Client: The target is an LTXXQ motif family protein from Bacteroidota: MKLLPLLLTLFLSINVFAQDPMLQKNNQALDEQAKELTQTYSKELALNGEQIGMFENKVEEFLIRSEKIKKEFQGRKMLEMLYTLQARETAEMDNILTRPQLELYKQIKPRIQPLEELDMDKKK

The starting design is a 90-residue minibinder: PSKAEIIYEALIKKANEEELDEEEKEEIKRQLFNAMIDMAEELGLEDEDDIAEKVLEMIEEAGIKDEDLLYILRINAKDYVKAYAKVKNQ

Backbone model:
Amino acid sequence: MKLLPLLLTLFLSINVFAQDPMLQKNNQALDEQAKELTQTYSKELALNGEQIGMFENKVEEFLIRSEKIKKEFQGRKMLEMLYTLQARETAEMDNILTRPQLELYKQIKPRIQPLEELDMDKKK
Amino acid sequence: PSKAEIIYEALIKKANEEELDEEEKEEIKRQLFNAMIDMAEELGLEDEDDIAEKVLEMIEEAGIKDEDLLYILRINAKDYVKAYAKVKNQ
């Protein structure tokens, strides 16, 4: 039996499983935030099962886009771009939410996702 | 009049004279907050709470006829000003 092929196979398997922790941590953080936000919104809006999945995907998309803006811009410009992004998110939620749910979403969003909390680690 | 005052008055006029969809309402809100903050700073206000009070005062004095837009401006004013204060020192 050839020991060298076994060692190479084991070495390759270790490399595949040892992904960059920083990249995985960032993806897990945003996915986790989207889930927690969706749970909070679901209680307030009475989302059904179909809406929960679509809502969570939309939230995660916009969390990712928010992170890009925060990395690329600063100060007043960053704030304006984040607010514009939030307006786009609200417009796209119209495709997921009923009219009464959308009106309530707009009312509760400043409490659940305040703009002053620009850190993706915050959950309100 | 300052640039901020010109923008503010134009936005109020647009809000009262045009039918706005949801995206247009959000865009007007953003531009109004920016103009009102600029106007408050032109008056020499530096403190977050003073700016927020002035912005809320401007919202009430603006003569906005769309009740939904007026409500949205009221409930978002402090959040926007707090976010502005956080980023202006960074």

Consultant: Every structure and every verdict on binding here is computed, not measured.

Client: What happens with I72T and Y84P?

Consultant: The candidate ranks lower, so the start remains the working design. Neither has a reliable placement on the target, so contacts cannot explain why. Both mutations lie in binder helix 4, which proline may disrupt.

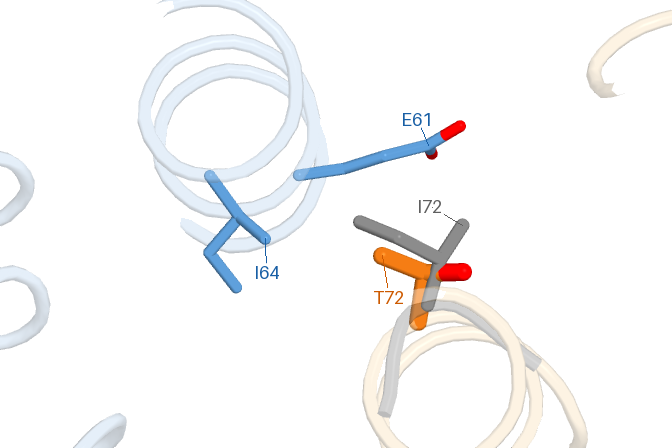
I72T near target Glu61 and Ile64, with the old binder overlaid on the new pose (old side chain gray, new orange, target residues blue). The close-ups each come from a single predicted structure, whose polar contacts are dashed; the discussion ignores those that don't recur across predictions.

Client: And D79Y with A83V?

Consultant: The modelled interaction gets weaker. Binder helix 4 loses a charge and gains bulk, but the docking stays too uncertain to identify a cause.

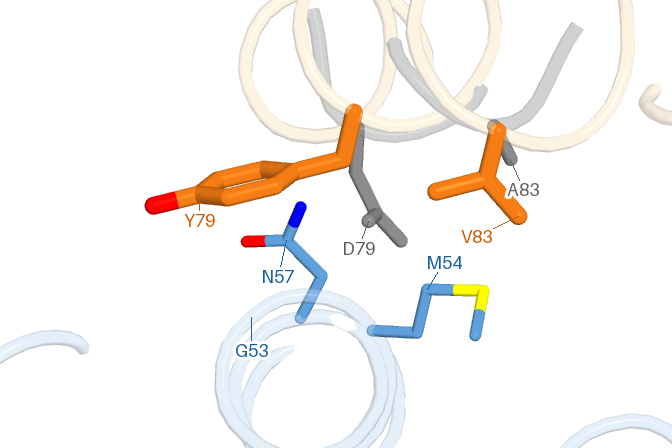
D79Y and A83V near target Gly53, Met54 and Asn57, with the old binder overlaid on the new pose.

Client: How about Y71N and V87T?

Consultant: They are predicted to be tolerated, ranking about level, and the working design stays. Both make binder helix 4 more polar without settling how it docks.

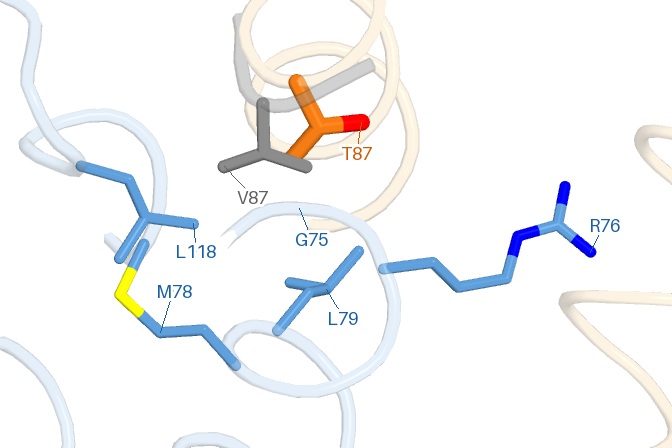
V87T beside target Gly75, Met78 and Leu79.

Client: What do R30D and A83F do?

Consultant: This pair ranks lower. It reverses a charge in binder helix 2 and adds an aromatic ring to helix 4, with no trustworthy contacts to interpret.

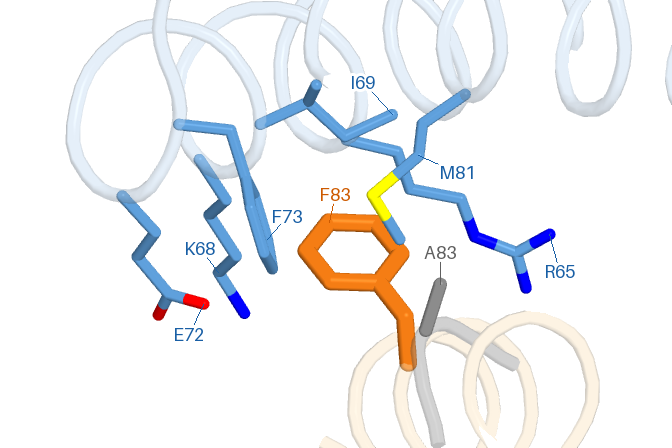
A83F near target Ile69, Phe73 and Met81, with the old binder overlaid on the new pose.

Client: And K29D with D79L?

Consultant: They are predicted to be damaging. A lysine in binder helix 2 turns acidic and an aspartate in helix 4 turns hydrophobic, but the placement is still unresolved, as is the reason.

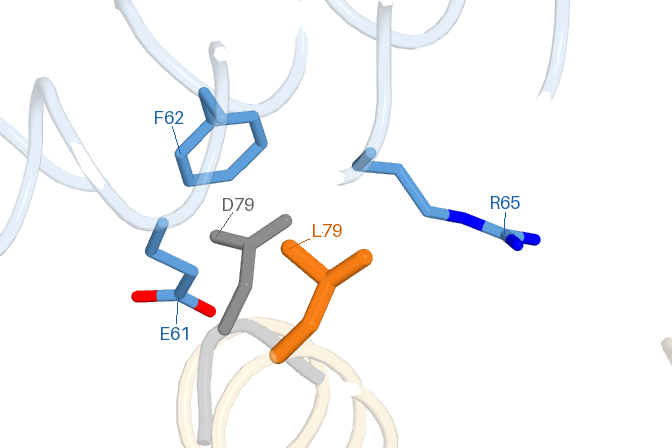
D79L near target Glu61, Phe62 and Arg65, with the old binder overlaid on the new pose.

Client: What about R30L and Y71E?

Consultant: The modelled interaction gets far stronger, and this becomes the working design. The binder now has a well-defined placement, with Leu30 in helix 2 against target Glu80 and Tyr83. Leucine plausibly suits that aromatic ring better than a long, charged arginine. Binder Glu71 makes no consistent contact, but the mutations come together, so neither earns sole credit.

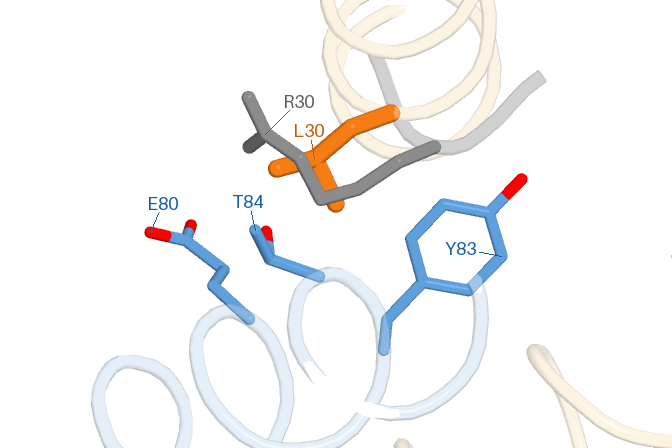
R30L beside target Glu80, Tyr83 and Thr84.

Client: How do E26N and N76Y fare?

Consultant: The candidate ranks higher, and both mutations carry forward. Binder residue 26 rests on target Ala87 before and after. In helix 4, binder Asn76 only grazes target Pro110, whereas Tyr76 lies against target Tyr83, Gln86 and Pro110 and hydrogen bonds to Gln86. A ring with a polar tip seems suited to this mixed surface, though its effect is not isolated.

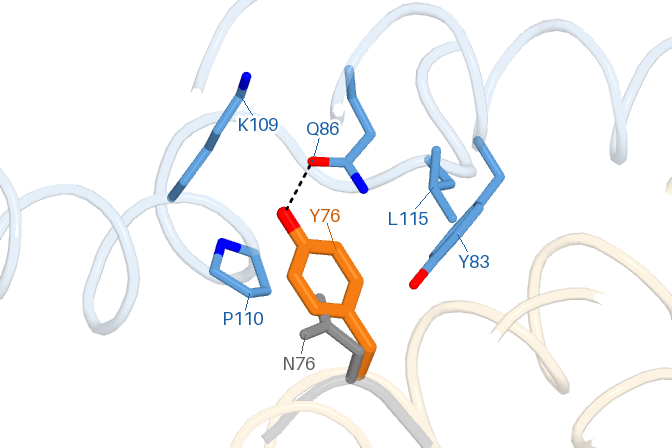
N76Y among target Tyr83, Gln86 and Pro110.

Client: And D79Y with Y80T?

Consultant: They are predicted to be severely damaging. In the working design, binder Asp79 sits against target Pro114 and Leu115 and hydrogen bonds to the Leu115 backbone, while binder Tyr80 covers target Leu79 and Tyr83. The candidate has no dependable placement, perhaps because it gives up a polar anchor and an aromatic surface together.

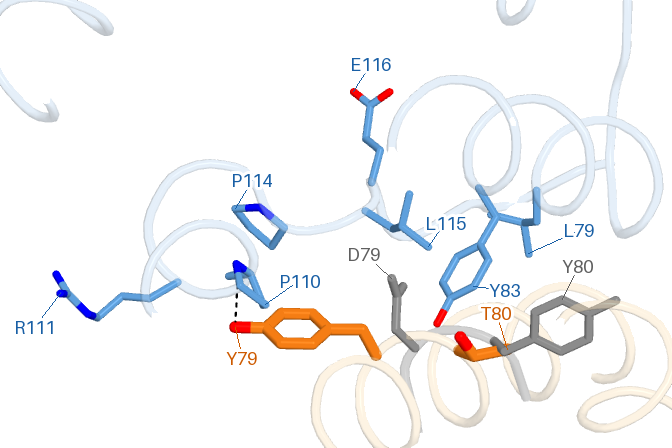
D79Y and Y80T with target Leu79, Tyr83, Pro114 and Leu115.

Client: What comes of L30E and K82S?

Consultant: The candidate ranks far lower, and its docking becomes uncertain. Glutamate replaces the binder leucine that meets target Glu80 and Tyr83, probably trading nonpolar packing for charge repulsion. Binder Lys82 only brushes target Glu116, although losing its positive charge could also matter.

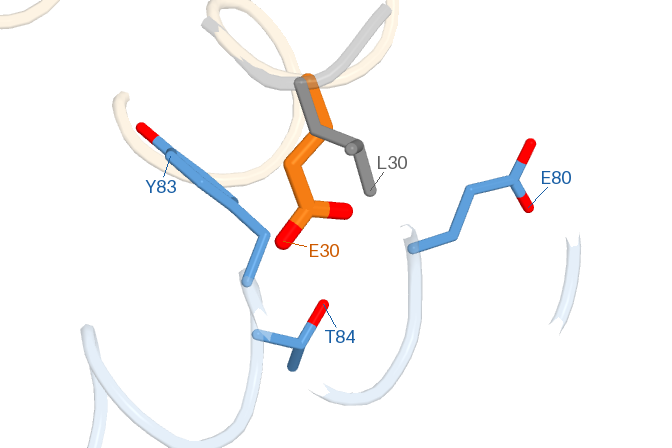
L30E near target Glu80, Tyr83 and Thr84, with the candidate overlaid on the earlier pose.

Client: How about F33L and Y84V?

Consultant: The modelled interaction gets much weaker. Binder residues 33 and 84 still touch target Tyr83 and Arg76, respectively, but binder Tyr76 loses its hydrogen bond to target Gln86, and binder Tyr80 leaves target Leu79. Replacing the rings with smaller side chains may alter how the helices sit.

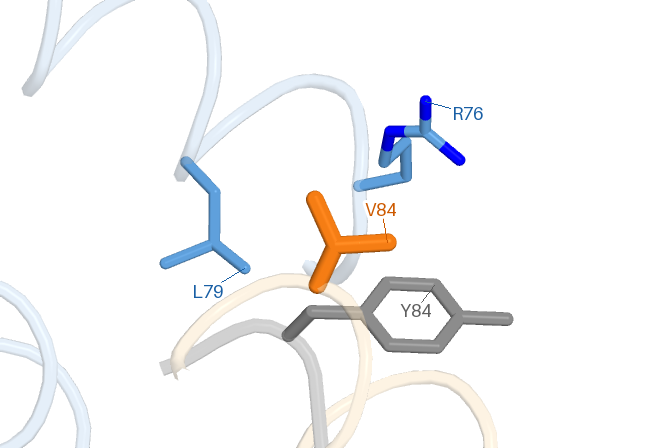
Y84V beside target Arg76 and Leu79.

Client: And K29A with I59L?

Consultant: These are predicted to be advantageous and join the working design. Their own contacts do not explain it: binder residue 29 only skims target Tyr83 either way, and residue 59, in helix 3, has no lasting target contact. The effect may be indirect. Binder Asn26 and Glu71 gain hydrogen bonds to target Tyr83 and Gln107, respectively, while target Arg76 loses a backbone hydrogen bond with binder Asn34 and packing with binder Tyr84.

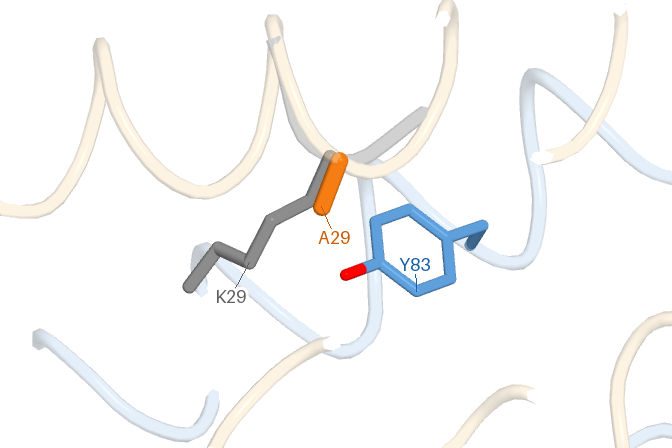
K29A beside target Tyr83.

Client: What do F33L and N34E do?

Consultant: They rank lower. In binder helix 2, Leu33 lacks the phenylalanine's contact with target Tyr83. Binder Glu34 forms a salt bridge with target Arg76, but puts a negative charge beside target Glu80, where asparagine offers a hydrogen bond. Repulsion and lost packing may outweigh both that bridge and another between binder Glu23 and target Arg88.

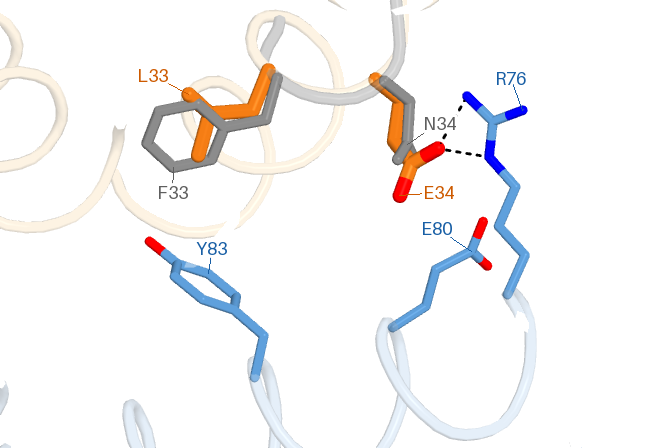
N34E and F33L with target Arg76, Glu80 and Tyr83.

Client: What about N26M and Y76S?

Consultant: The modelled interaction weakens. Binder Met26 still meets target Ala87 but loses asparagine's hydrogen bond to target Tyr83. Binder Ser76 appears too short to span target Tyr83, Gln86 and Pro110 as tyrosine does. Either loss could contribute.

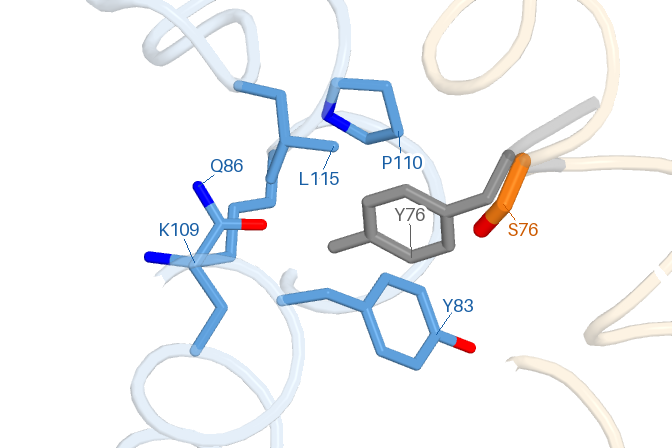
Y76S with target Tyr83, Gln86 and Pro110.

Client: And Y76D with D79E?

Consultant: This pair is predicted to be damaging. Binder Asp76 touches and hydrogen bonds to target Tyr83 but gives up Gln86 and Pro110. Binder Glu79 reaches target Pro110 and keeps the backbone hydrogen bond to Leu115, yet loses the one to Glu116. The shorter aspartate may fit that target loop better.

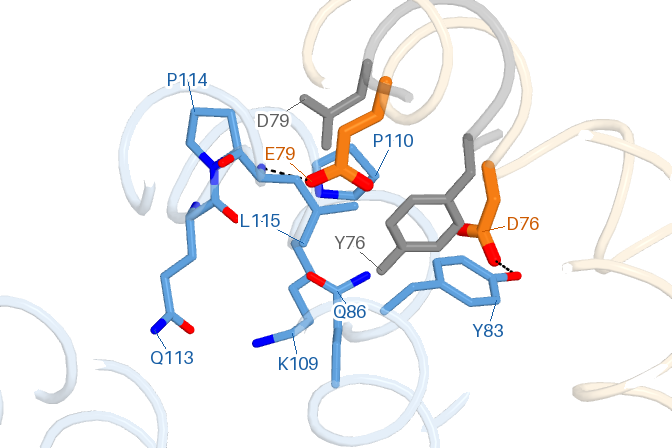
D79E and Y76D with target Tyr83, Gln86, Pro110 and Leu115.

Client: How do F33V and A83Q fare?

Consultant: The candidate ranks much lower. Binder Val33 no longer reaches target Tyr83. Binder Gln83 contacts target Leu79, Leu115 and Glu116, as alanine does, but nearby binder Lys82 and Val87 come away from target Glu116 and Met78. The larger, polar side chain may wedge this end of helix 4 outward.

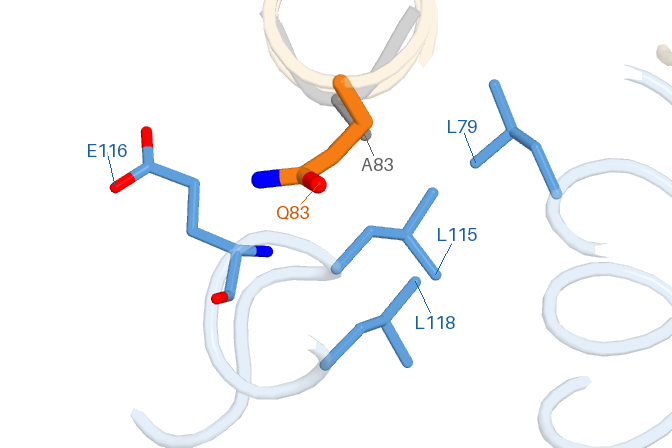
A83Q among target Leu79, Leu115, Glu116 and Leu118.

Client: What happens with I75Y and Y80G?

Consultant: The modelled interaction gets far weaker, with no reliable docking left. Binder Ile75 fits against target Gln107 and Pro110, where tyrosine may be too bulky. Glycine removes the binder ring covering target Leu79 and Tyr83, and it also tends to destabilize helices.

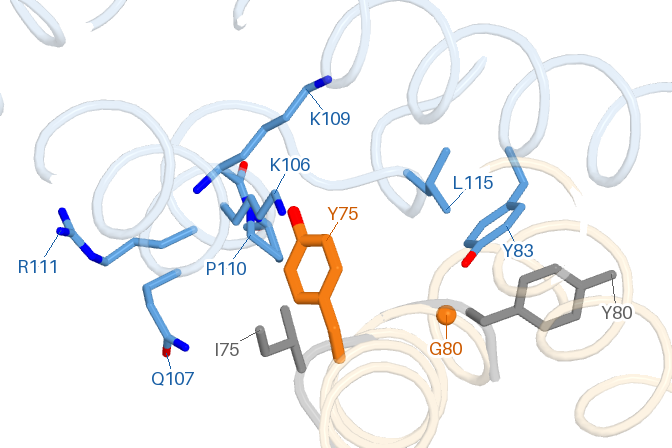
I75Y and Y80G near target Tyr83, Gln107 and Pro110, with the candidate overlaid on the earlier pose.

Client: And N26H with Y84F?

Consultant: They rank lower, which the local contacts do not explain. Binder His26 keeps the hydrogen bond to target Tyr83 and adds packing there, while binder Phe84 sits more fully against target Arg76 and Leu79. Losses elsewhere may count: binder Glu71 stops bonding to target Gln107, and binder Ala83 leaves target Glu116.

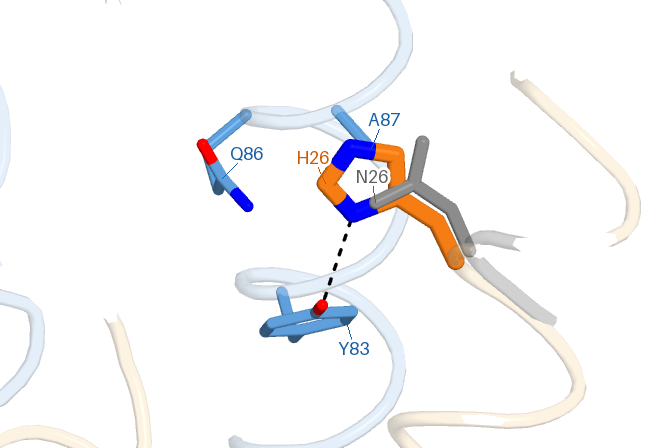
N26H beside target Tyr83, Gln86 and Ala87.

Client: How about I72W and K82R?

Consultant: The ranking is about unchanged, so the working design stays. Binder Ile72 hardly reaches target Tyr83, whereas Trp72 hydrogen bonds to it and lies against Tyr83, Ala87 and Thr90. However, binder Tyr76 trades its packing on target Tyr83 and its bond to Gln86 for a bond to the target's Lys106 backbone. Binder Arg82 also touches target Glu116 less than lysine does. Gains and losses may cancel.

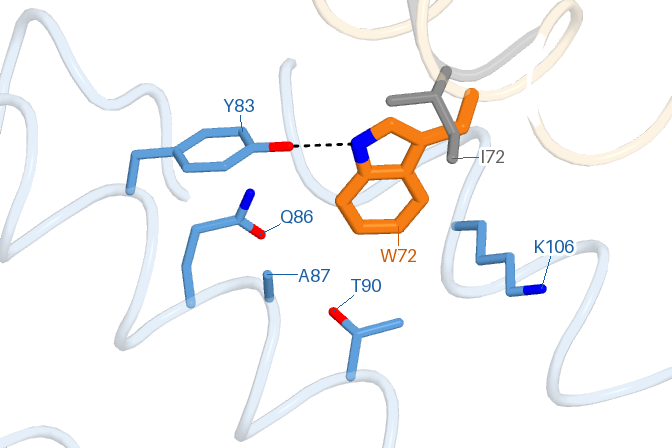
I72W beside target Tyr83, Ala87 and Thr90.

Client: What do L30G and D79Y do?

Consultant: They are predicted to be very damaging, and the binder shifts on the target. Its Gly30 retains just a trace of contact with target Tyr83 and none with Glu80. Binder Tyr79 meets target Pro110 instead of bonding to the backbone of Leu115 and Glu116. Both contacting helices probably lose an anchor.

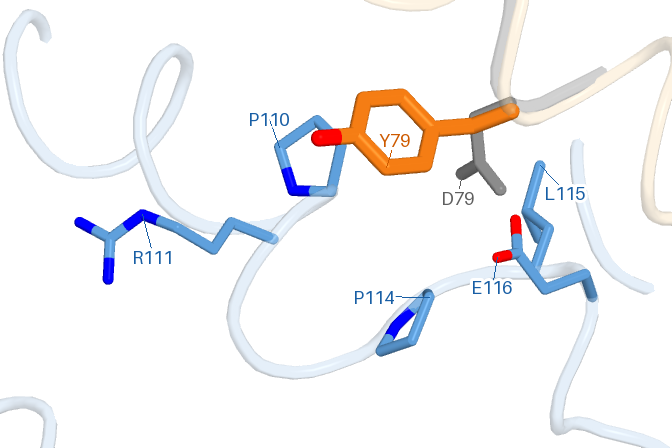
D79Y with target Pro110, Pro114, Leu115 and Glu116.

Client: Which design ranks highest overall?

Consultant: The one carrying E26N, K29A, R30L, I59L, Y71E and N76Y. It ranks far above the start and has a confidently predicted interface. Its sequence is: PSKAEIIYEALIKKANEEELDEEEKNEIALQLFNAMIDMAEELGLEDEDDIAEKVLEMLEEAGIKDEDLLEILRIYAKDYVKAYAKVKNQ

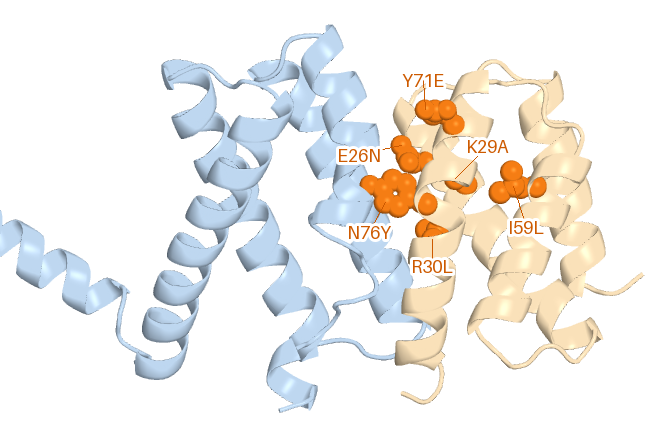
The final complex, with the target pale blue, the binder pale orange and side chains that differ from the start as orange spheres.

Client: So what does this target want from a binder?

Consultant: The predictions favor nonpolar and aromatic side chains around target Tyr83, supplied by binder Leu30 and Phe33 in helix 2 and Tyr76 and Tyr80 in helix 4. Binder Ile75 extends the packing to target Gln107 and Pro110, a small Ala83 fits against target Leu79 and Leu115, and binder Val87 covers target Gly75, Met78 and Leu79.

Around that core, they favor well-placed polar groups. Binder Asp79 hydrogen bonds to the target backbone at Leu115 and Glu116, and binder Lys86 also bonds to the latter. Binder Asn26, Asn34, Glu71 and Tyr76 bond to target Tyr83, Glu80, Gln107 and Gln86, respectively, and binder Asp38 forms a salt bridge with target Arg76.

They disfavor acidic side chains near target Glu80, smaller residues at binder positions 30, 33, 76 and 80, and larger ones at binder positions 75, 79 and 83. Because the mutations come in pairs, each preference is an inference. Extra contacts alone do not ensure a higher rank, particularly when existing ones are lost in exchange.